Interviewer: The starting design is a 64-residue minibinder with this sequence: MIIVPDGPPLDDGLSVELVYYDGEPVRAYVPGFTEDNPPASPDELVVFVEDPDGTLTRFVLRRR

Its target is a DUF72 domain-containing protein from unclassified Nitrospirota, possibly just one domain of it: MPLIKSHKLGILVYQFPPWFQYRTRNLDYMLTCKKLMQGLPVAVEFRHGSWLESDILDSVLHFFRKHQLTYITADEPQYGNLATVPFFPDATTDIAYFRFHGRNKENWLKKGIETSLRYAYLYSDDELKEFIPSIQRVNKRAKVTFAMFNNCHVGFAMKDALRLKELLATQNSI

Structure prediction before any mutation:
């Protein structure tokens, strides 16, 4: 793949749609995606809560570790059901990956709206600070950590990314 | 640690993103990945990458 050879590729991210639920056929599909990448790092992001239910979560994370699939920790609005995924920090490979979608509960599941409105949310300092212990703990178990801000309404993602960098710098001063 | 803004995935499709240590992510998608036509286990994966000028470049990922 020409793009891979011309840059220092970190990881390929597969972002599955909300209807992609926990089932054997979908586990097999992810394995095929990993095999097609011929040993390149592959991360998977879920948007359905079935993958993280308490009675199967350990099995899913074990599957990710076994097959060297990078699990993506997501922050998003919570409805108390399977339409969203909970914030459950973990690293299943030497690469840790966080993805922050904002917490705009009103717009998260709305259909027919402009995409940027679904992600119209600016994290507060207190919210960003609450992520720091999880990020630091997971980062100690990884060689590299990605923290990707997807709340990309009117520059909010850039603001939150810069602010998190600042907050982490004050916590990591040694 | 890499802390950056990103972009939204497809609302109802499979997005693929190439995330680099030293550059902007490259966004792509898998055509024909829909709920009405659920995924098979393909021998290959066709991926479209959009260049900054809007031109689509087609990539084929194969086993091996």
């Amino acid at each position: 793949m020409p793009l891979i050879k011309s840059h220092k590729l970190g990881i390929l991210v597969y972002q599955f749609p909300p209807w992609f639920q926990y089932r054997t056929r979908n586990l097999d599909y992810m394995l095929t995606c990993k095999k097609l990448m011929q040993g390149l790092p592959v991360a998977v992001e879920f948007r359905h809560g079935s993958w993280l239910e308490s009675d199967i979560l350990d099995s899913v994370l074990h599957f990710f570790r076994k097959h060297q699939l990078t699990y993506i920790t997501a922050d998003e609005p919570q409805y108390g059901n399977l339409a969203t995924v909970p914030f459950f920090p973990d690293a299943t490979t030497d690469i840790a990956y966080f993805r922050f979608h904002g917490r705009n509960k009103e717009n998260w599941l709305k259909k027919g709206i402009e995409t940027s409105l679904r992600y119209a949310y600016l994290y507060s300092d207190d919210e960003l600070k609450e992520f720091i212990p999880s990020i630091q703990r997971v980062n100690k178990r990884a060689k590299v950590t990605f923290a990707m801000f997807n709340n990309c309404h009117v520059g909010f993602a850039m603001k939150d990314a810069l602010r998190l960098k600042e907050l982490l710098a004050t916590q990591n001063s040694i | 640690m890499i802390i950056v803004p990103d972009g939204p995935p497809l609302d109802d499709g499979l997005s693929v993103e190439l995330v680099y240590y030293d550059g902007e992510p490259v966004r792509a998608y898998v055509p024909g990945f829909t709920e009405d036509n659920p995924p098979a286990s393909p021998d290959e994966l066709v991926v479209f990458v959009e260049d900054p000028d809007g031109t689509l470049t087609r990539f084929v990922l194969r086993r091996r």

How does the binder sit?

Designer: Every structure and binding outcome here comes from computation, with nothing measured. Two binder strands pair with target strands: I2 and V4 hydrogen-bond along target T145 to F149, while S15, E17 and V19 run along target G10 to Q15. Binder D6 and E17 form salt bridges with target R99. Farther along, binder F33 lies against an aromatic patch that includes target F16, W19, F20 and Y29.

Interviewer: What does G7R+R63A do in the first round?

Designer: It is predicted to strengthen binding and becomes the baseline. The backbone at binder loop position 7 trades its hydrogen bond with target R99 for one with target N150. Binder A63 still touches target L36, so that contact needs no long side chain. Neither substitution can be credited separately.

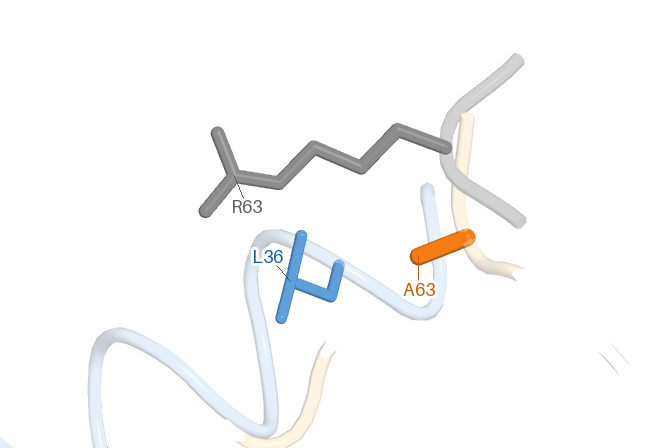
R63A beside target L36, with the old binder laid onto the new pose, the old side chain gray, the new one orange and target residues blue. These views use one predicted model apiece and draw its polar contacts as dashes; the text counts only contacts that most of the models share.

Interviewer: And R7H+E35W?

Designer: That pair is computed to be unfavorable. The backbone of binder H7 returns to target R99. In the helix, binder W35 touches target W19 as the glutamate did, so the large ring finds no new partner.

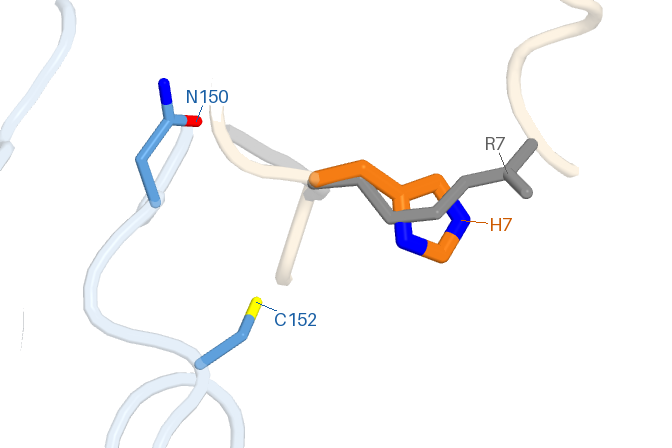
R7H with target N150 and C152.

Interviewer: What about R7A+L14M?

Designer: It is predicted to weaken binding greatly. Binder A7 loses the hydrogen bond to target N150, while M14 keeps the leucine's neighbors, target Y14, F16 and Y29. Flexible methionine may fit those rings less well, but either substitution could be responsible.

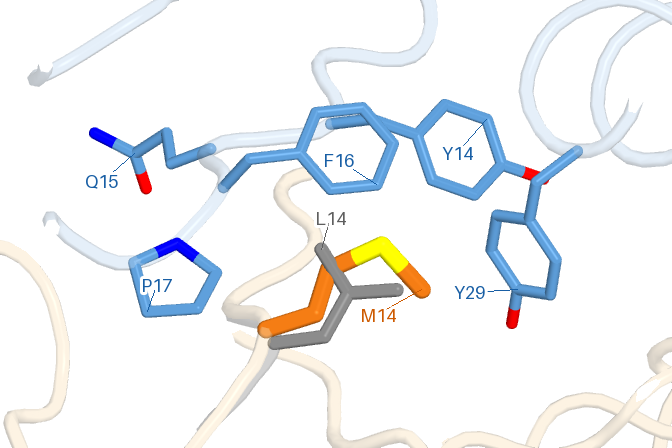
L14M with target Y14, F16 and Y29.

Interviewer: How does V4A+S15T+Y21P fare?

Designer: It is computed to be unfavorable. Binder A4 and T15 preserve their strand pairing. Binder Y21, however, lay across target K8, L9, G10, V144 and F146, and proline gives up nearly all of that, along with the backbone bond to target K8. Lacking both an aromatic ring and an amide hydrogen, it is the likeliest cause.

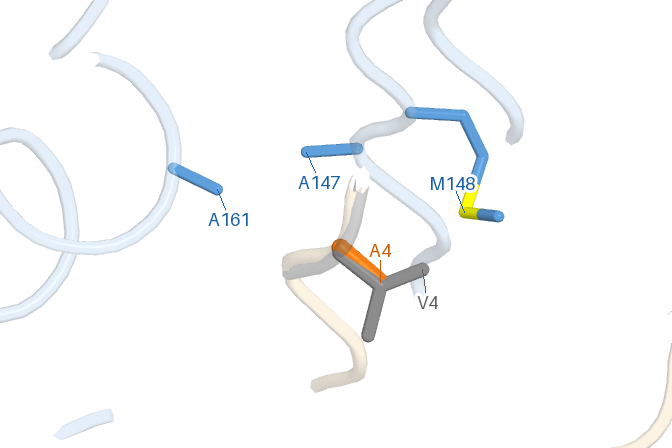
V4A with target A147, M148 and A161.

Interviewer: What happens with L10N+E17M?

Designer: Predicted binding weakens. Binder loop position 10 has little contact either way. M17 keeps the strand pairing with target V13 but cannot form the salt bridge with target R99. A nonpolar side chain may be a poor neighbor for that arginine.

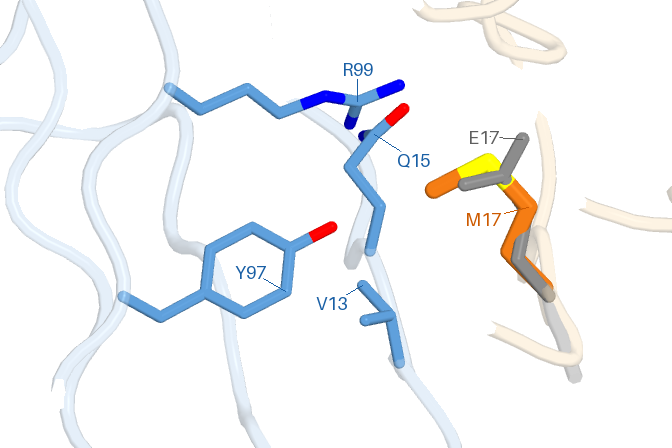
E17M with target V13, Q15, Y97 and R99.

Interviewer: And D11E+S15T+L61I?

Designer: Predicted binding is essentially unchanged, so the baseline stays. Binder E11 retains the aspartate's salt bridge with target R118 and adds a hydrogen bond to target T115. Binder T15 stays paired with target Q15, and I61 shifts from target M1 and I4 to L3 and M37. These look like even trades.

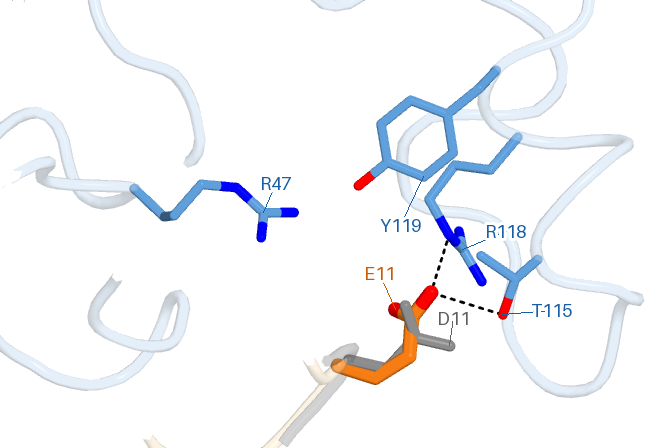
D11E with target R47, T115, R118 and Y119.

Interviewer: What comes of V16I+P38I+P39D?

Designer: It is computed to be strongly favorable, and all three carry forward into the new baseline. Binder P38 only grazed target R25, whereas I38 nestles against target W19, F20, R25 and Y29. Binder D39 gives up the proline's contact with target Y29 for a salt bridge with R25, which binder E35 now also pairs with. On the strand, binder I16 keeps target Y14 and reaches M37.

Covering aromatic rings with a hydrophobic side chain while matching the adjacent charge plausibly explains the gain, though the shares are unknown. Binder R7 loses its bond to target N150, so that bond appears dispensable.

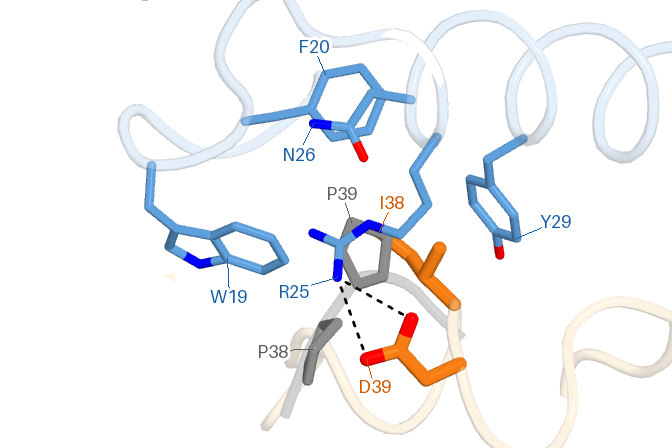
P38I+P39D with target W19, F20, R25 and Y29, the old binder laid onto the new pose.

Interviewer: From there, what does G13K+S15V+L18F do?

Designer: The combination is predicted to weaken binding. Binder K13 stays at the fringe of the interface, and V15 remains paired with target Q15. Binder F18 adds target L3 to the leucine's partners, L9 and L12. The ring may be too bulky there, or the binder's loop may need glycine's flexibility.

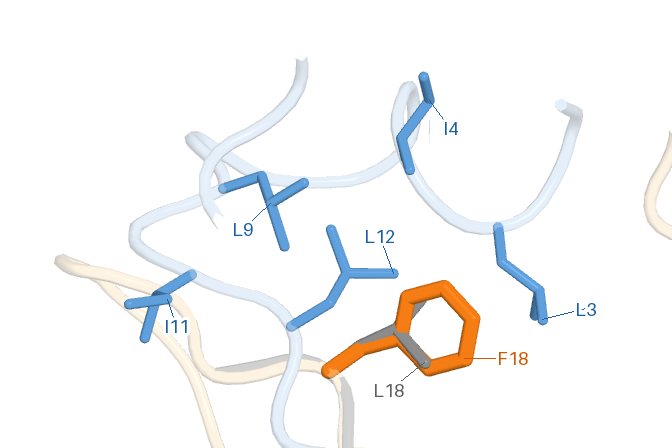
L18F with target L3, L9 and L12.

Interviewer: And G13K+A40P?

Designer: That is computed to be very unfavorable. Binder K13 again hardly reaches the target. P40 gains a backbone hydrogen bond to target T32, but binder I16 loses target M37, and E35 switches from target R25 to R23. Proline may distort the binder's helix, although the lysine could also contribute.

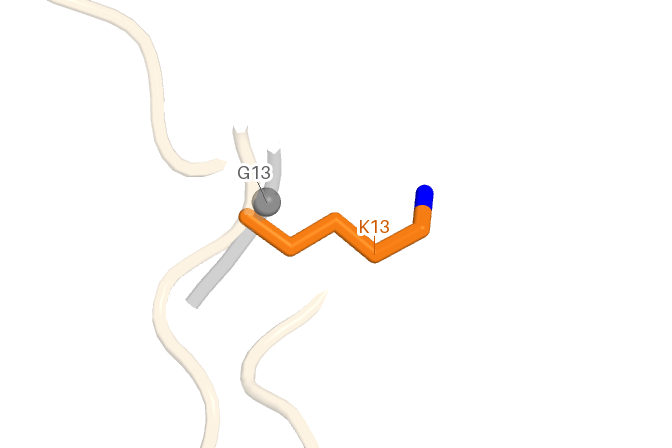
G13K, with no target residue close enough to draw.

Interviewer: What about P9V+Y20D+R27L?

Designer: Predicted binding weakens drastically, and no reliable pose emerges. In the baseline, binder P9 rests on target Q15 and R47, Y20 rests on target K8 and L9, and R27 is peripheral. Replacing the tyrosine's broad face with a small charge could be costly, but there are no new contacts to check that against.

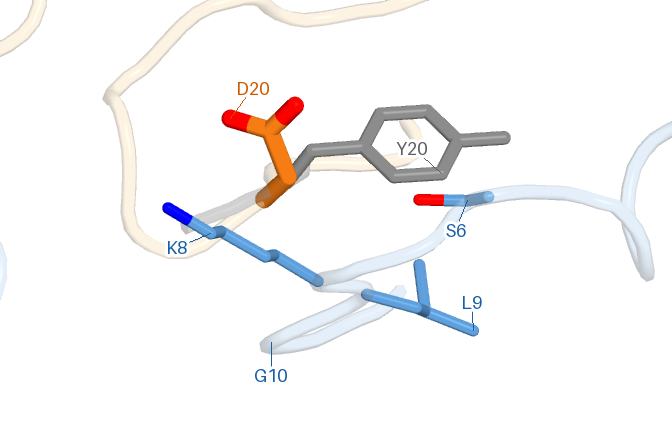
Y20D with target S6, K8, L9 and G10.

Interviewer: How about L18R+R62F?

Designer: This is computed to be highly unfavorable, with the binder's placement left uncertain. Binder R62 merely brushed target L36 and Q38, while L18 sat against target L9 and L12. Putting a charge among those leucines is the more plausible problem.

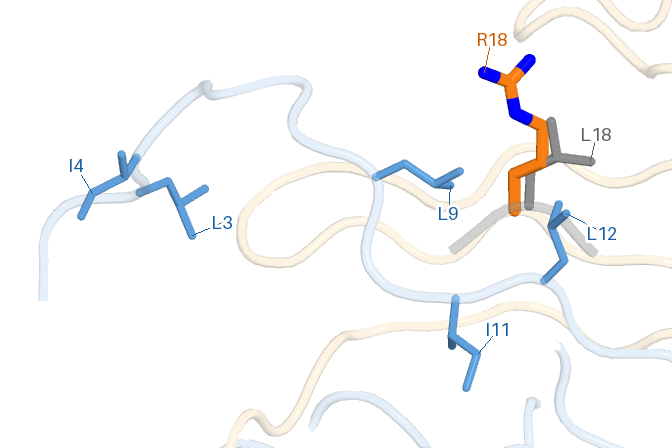
L18R with target L3, L9 and L12.

Interviewer: What does L18F+Y21R+F59Y give?

Designer: A large predicted weakening of binding. Binder R21 keeps the backbone bond to target K8 but loses the tyrosine's packing, including that on target V144 and F146. Binder F18 and Y59 both reach target L3, while binder M1 leaves its site. As with proline at 21, the missing aromatic ring may matter.

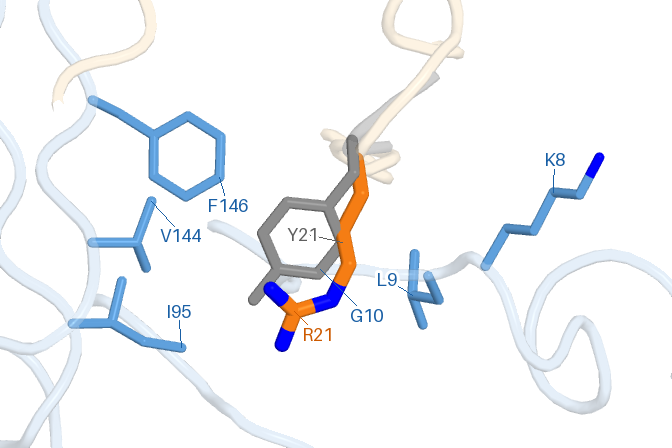
Y21R with target K8, L9, G10, V144 and F146.

Interviewer: And I2V+F33W+F59V?

Designer: The set is computed to be unfavorable. Binder V2 keeps its strand pairing, and V59 touches target P2. Binder W33 adds contact with target F20 and a hydrogen bond to Y29, yet binder I38 and D39 stop packing against target R25. The larger ring may crowd the neighboring helix.

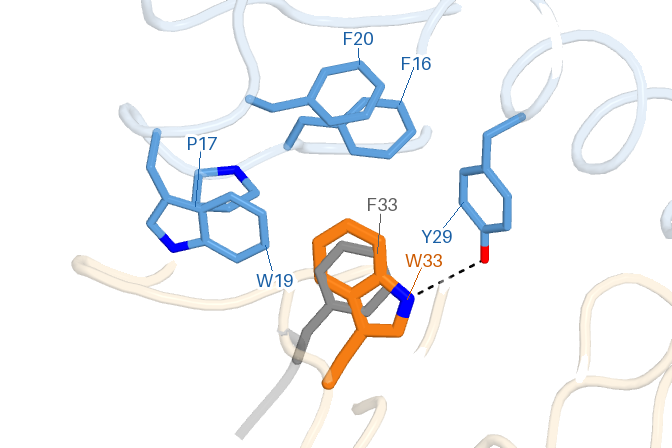
F33W with target F16, P17, W19, F20 and Y29.

Interviewer: What happens with P9L+V19K+L45M?

Designer: It is predicted to weaken binding sharply. Binder L9 and M45 add contacts, with target H101 and Y14 among them. But K19 loses the valine's packing on target Y97 and F146 and brings a positive charge near target R99, whose salt bridge with binder E17 disappears. Repulsion is a reasonable suspect.

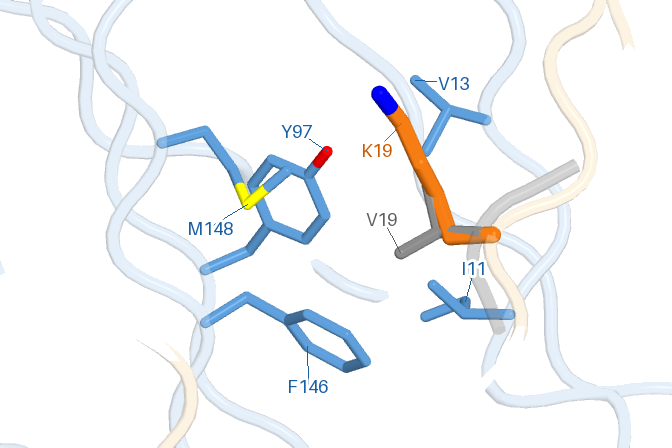
V19K with target I11, V13, Y97, F146 and M148.

Interviewer: How does L45D+R64Q turn out?

Designer: It is computed to be markedly unfavorable. Binder L45 lay against target L36, whereas aspartate holds no lasting contact, and binder I16 also loses target M37. Position 64 was barely involved, so the likelier cost is a charge on the binder's hydrophobic strand surface.

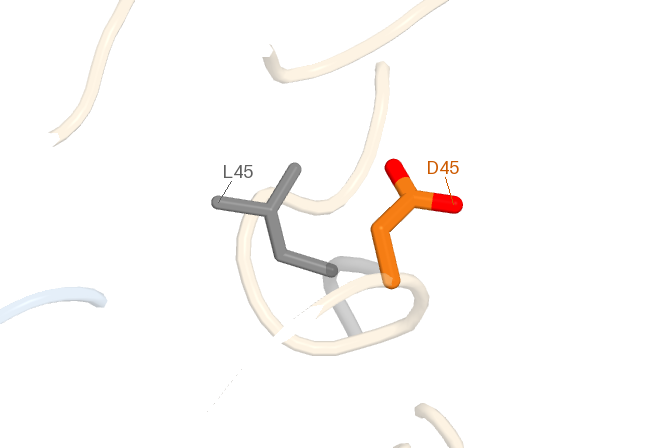
L45D, with the old binder laid onto the new pose and no target residue close enough to draw.

Interviewer: What about P5A+Y20F+L61I?

Designer: Binding is predicted to be much weaker. Binder P5 lay against target A157 and M158, but A5 pairs with target A147 and F149, as V4 does in the baseline. Binder M1 moves too, suggesting that the first strand slips out of register. Binder F20 keeps target K8 and L9, and I61 keeps target L36, so losing the proline may matter most.

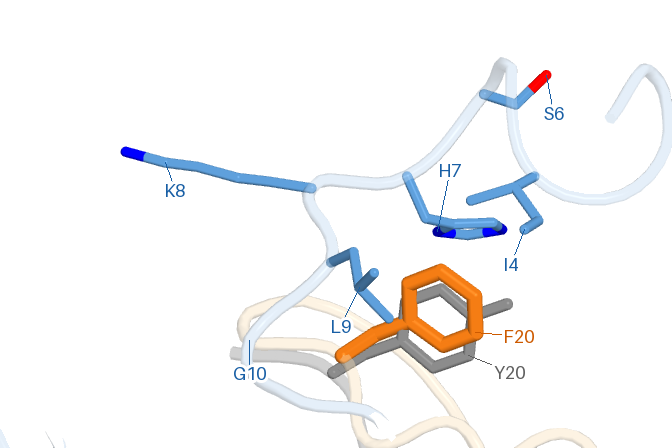
Y20F with target I4, H7, K8 and L9.

Interviewer: And S15V+E17D+L45M?

Designer: The computed effect is about neutral, and the baseline stands. Binder V15 stays paired with target Q15, and M45 still covers target L36. The shorter D17 trades the salt bridge with target R99 for a hydrogen bond to Q15. Taken with the earlier methionine at 17, this suggests that polarity or negative charge matters more than that particular bridge.

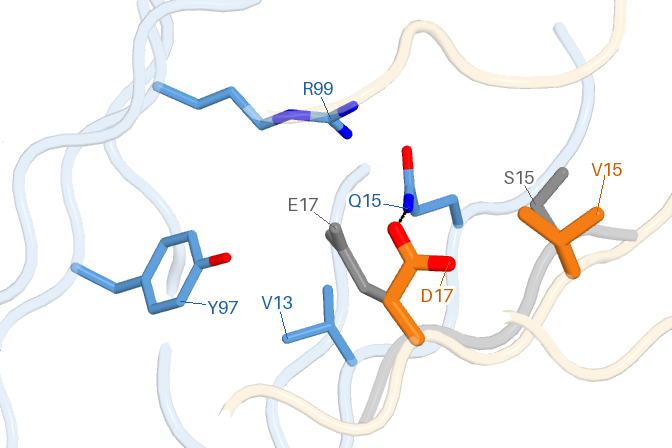
E17D+S15V with target V13, Q15, Y97 and R99.

Interviewer: What does D6H+Y20W+V49I do?

Designer: It is computed to be strongly unfavorable. Binder H6 keeps its backbone bond to target F149 but loses the salt bridge with R99. Binder W20 adds target H7, while I49 loses target L3. Removing an acid beside the arginine could explain the drop, though that change is not isolated.

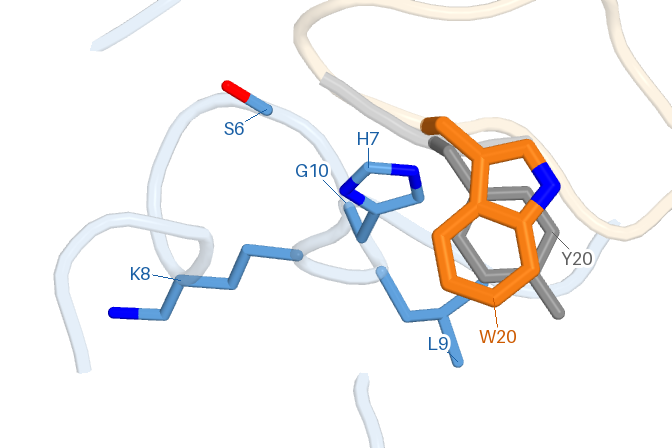
Y20W with target H7, K8 and L9.

Interviewer: And L18N+L61M?

Designer: This is predicted to weaken binding severely, leaving no trustworthy pose. Binder L61 touched target M1 and L36, and methionine is a fairly conservative replacement. Asparagine at 18 puts a polar group where leucine met target L9 and L12. Together with the arginine round, that suggests the site needs a hydrophobic residue.

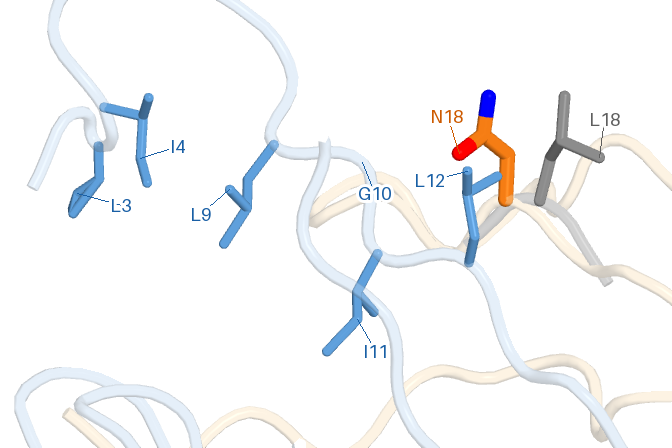
L18N with target L3, L9 and L12.

Interviewer: Which design is best overall?

Designer: The one carrying G7R+V16I+P38I+P39D+R63A. It has a confidently modelled interface and is predicted to bind much more strongly than the start. Its sequence is: MIIVPDRPPLDDGLSIELVYYDGEPVRAYVPGFTEDNIDASPDELVVFVEDPDGTLTRFVLRAR

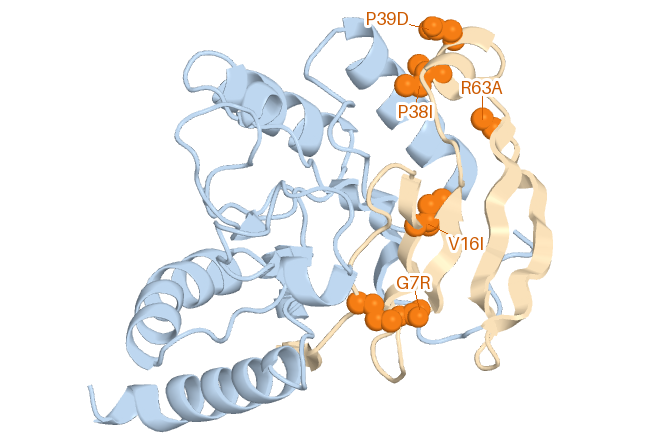
The final complex, with the target pale blue, the binder pale orange and side chains that differ from the start as orange spheres.

Interviewer: So what does this target want from a binder?

Designer: The predictions favor two strands paired with the target's own, with binder I3 against target F149 and L164, and P5 apparently keeping the register. Along the second strand and just beyond, they favor hydrophobic I16, L18 and V19, and tyrosines at 20 and 21. Acids suit binder positions 6 and 17 near target R99, and 11 near target R118. Binder F33 and I38 cover the aromatic patch around target W19 and Y29, while E35 and D39 meet target R25. Position 15 accepts serine, threonine or valine.

Since the substitutions come in groups, the cautions are inferences. The predictions discourage polar or charged residues at binder position 18, an acid at 45, a positive charge at 19, and losing the ring at 21. They also disfavor replacing G13 with lysine or adding proline at 40. Larger rings at 18, 20 and 33 add contacts, but none of the designs carrying them is predicted to bind better.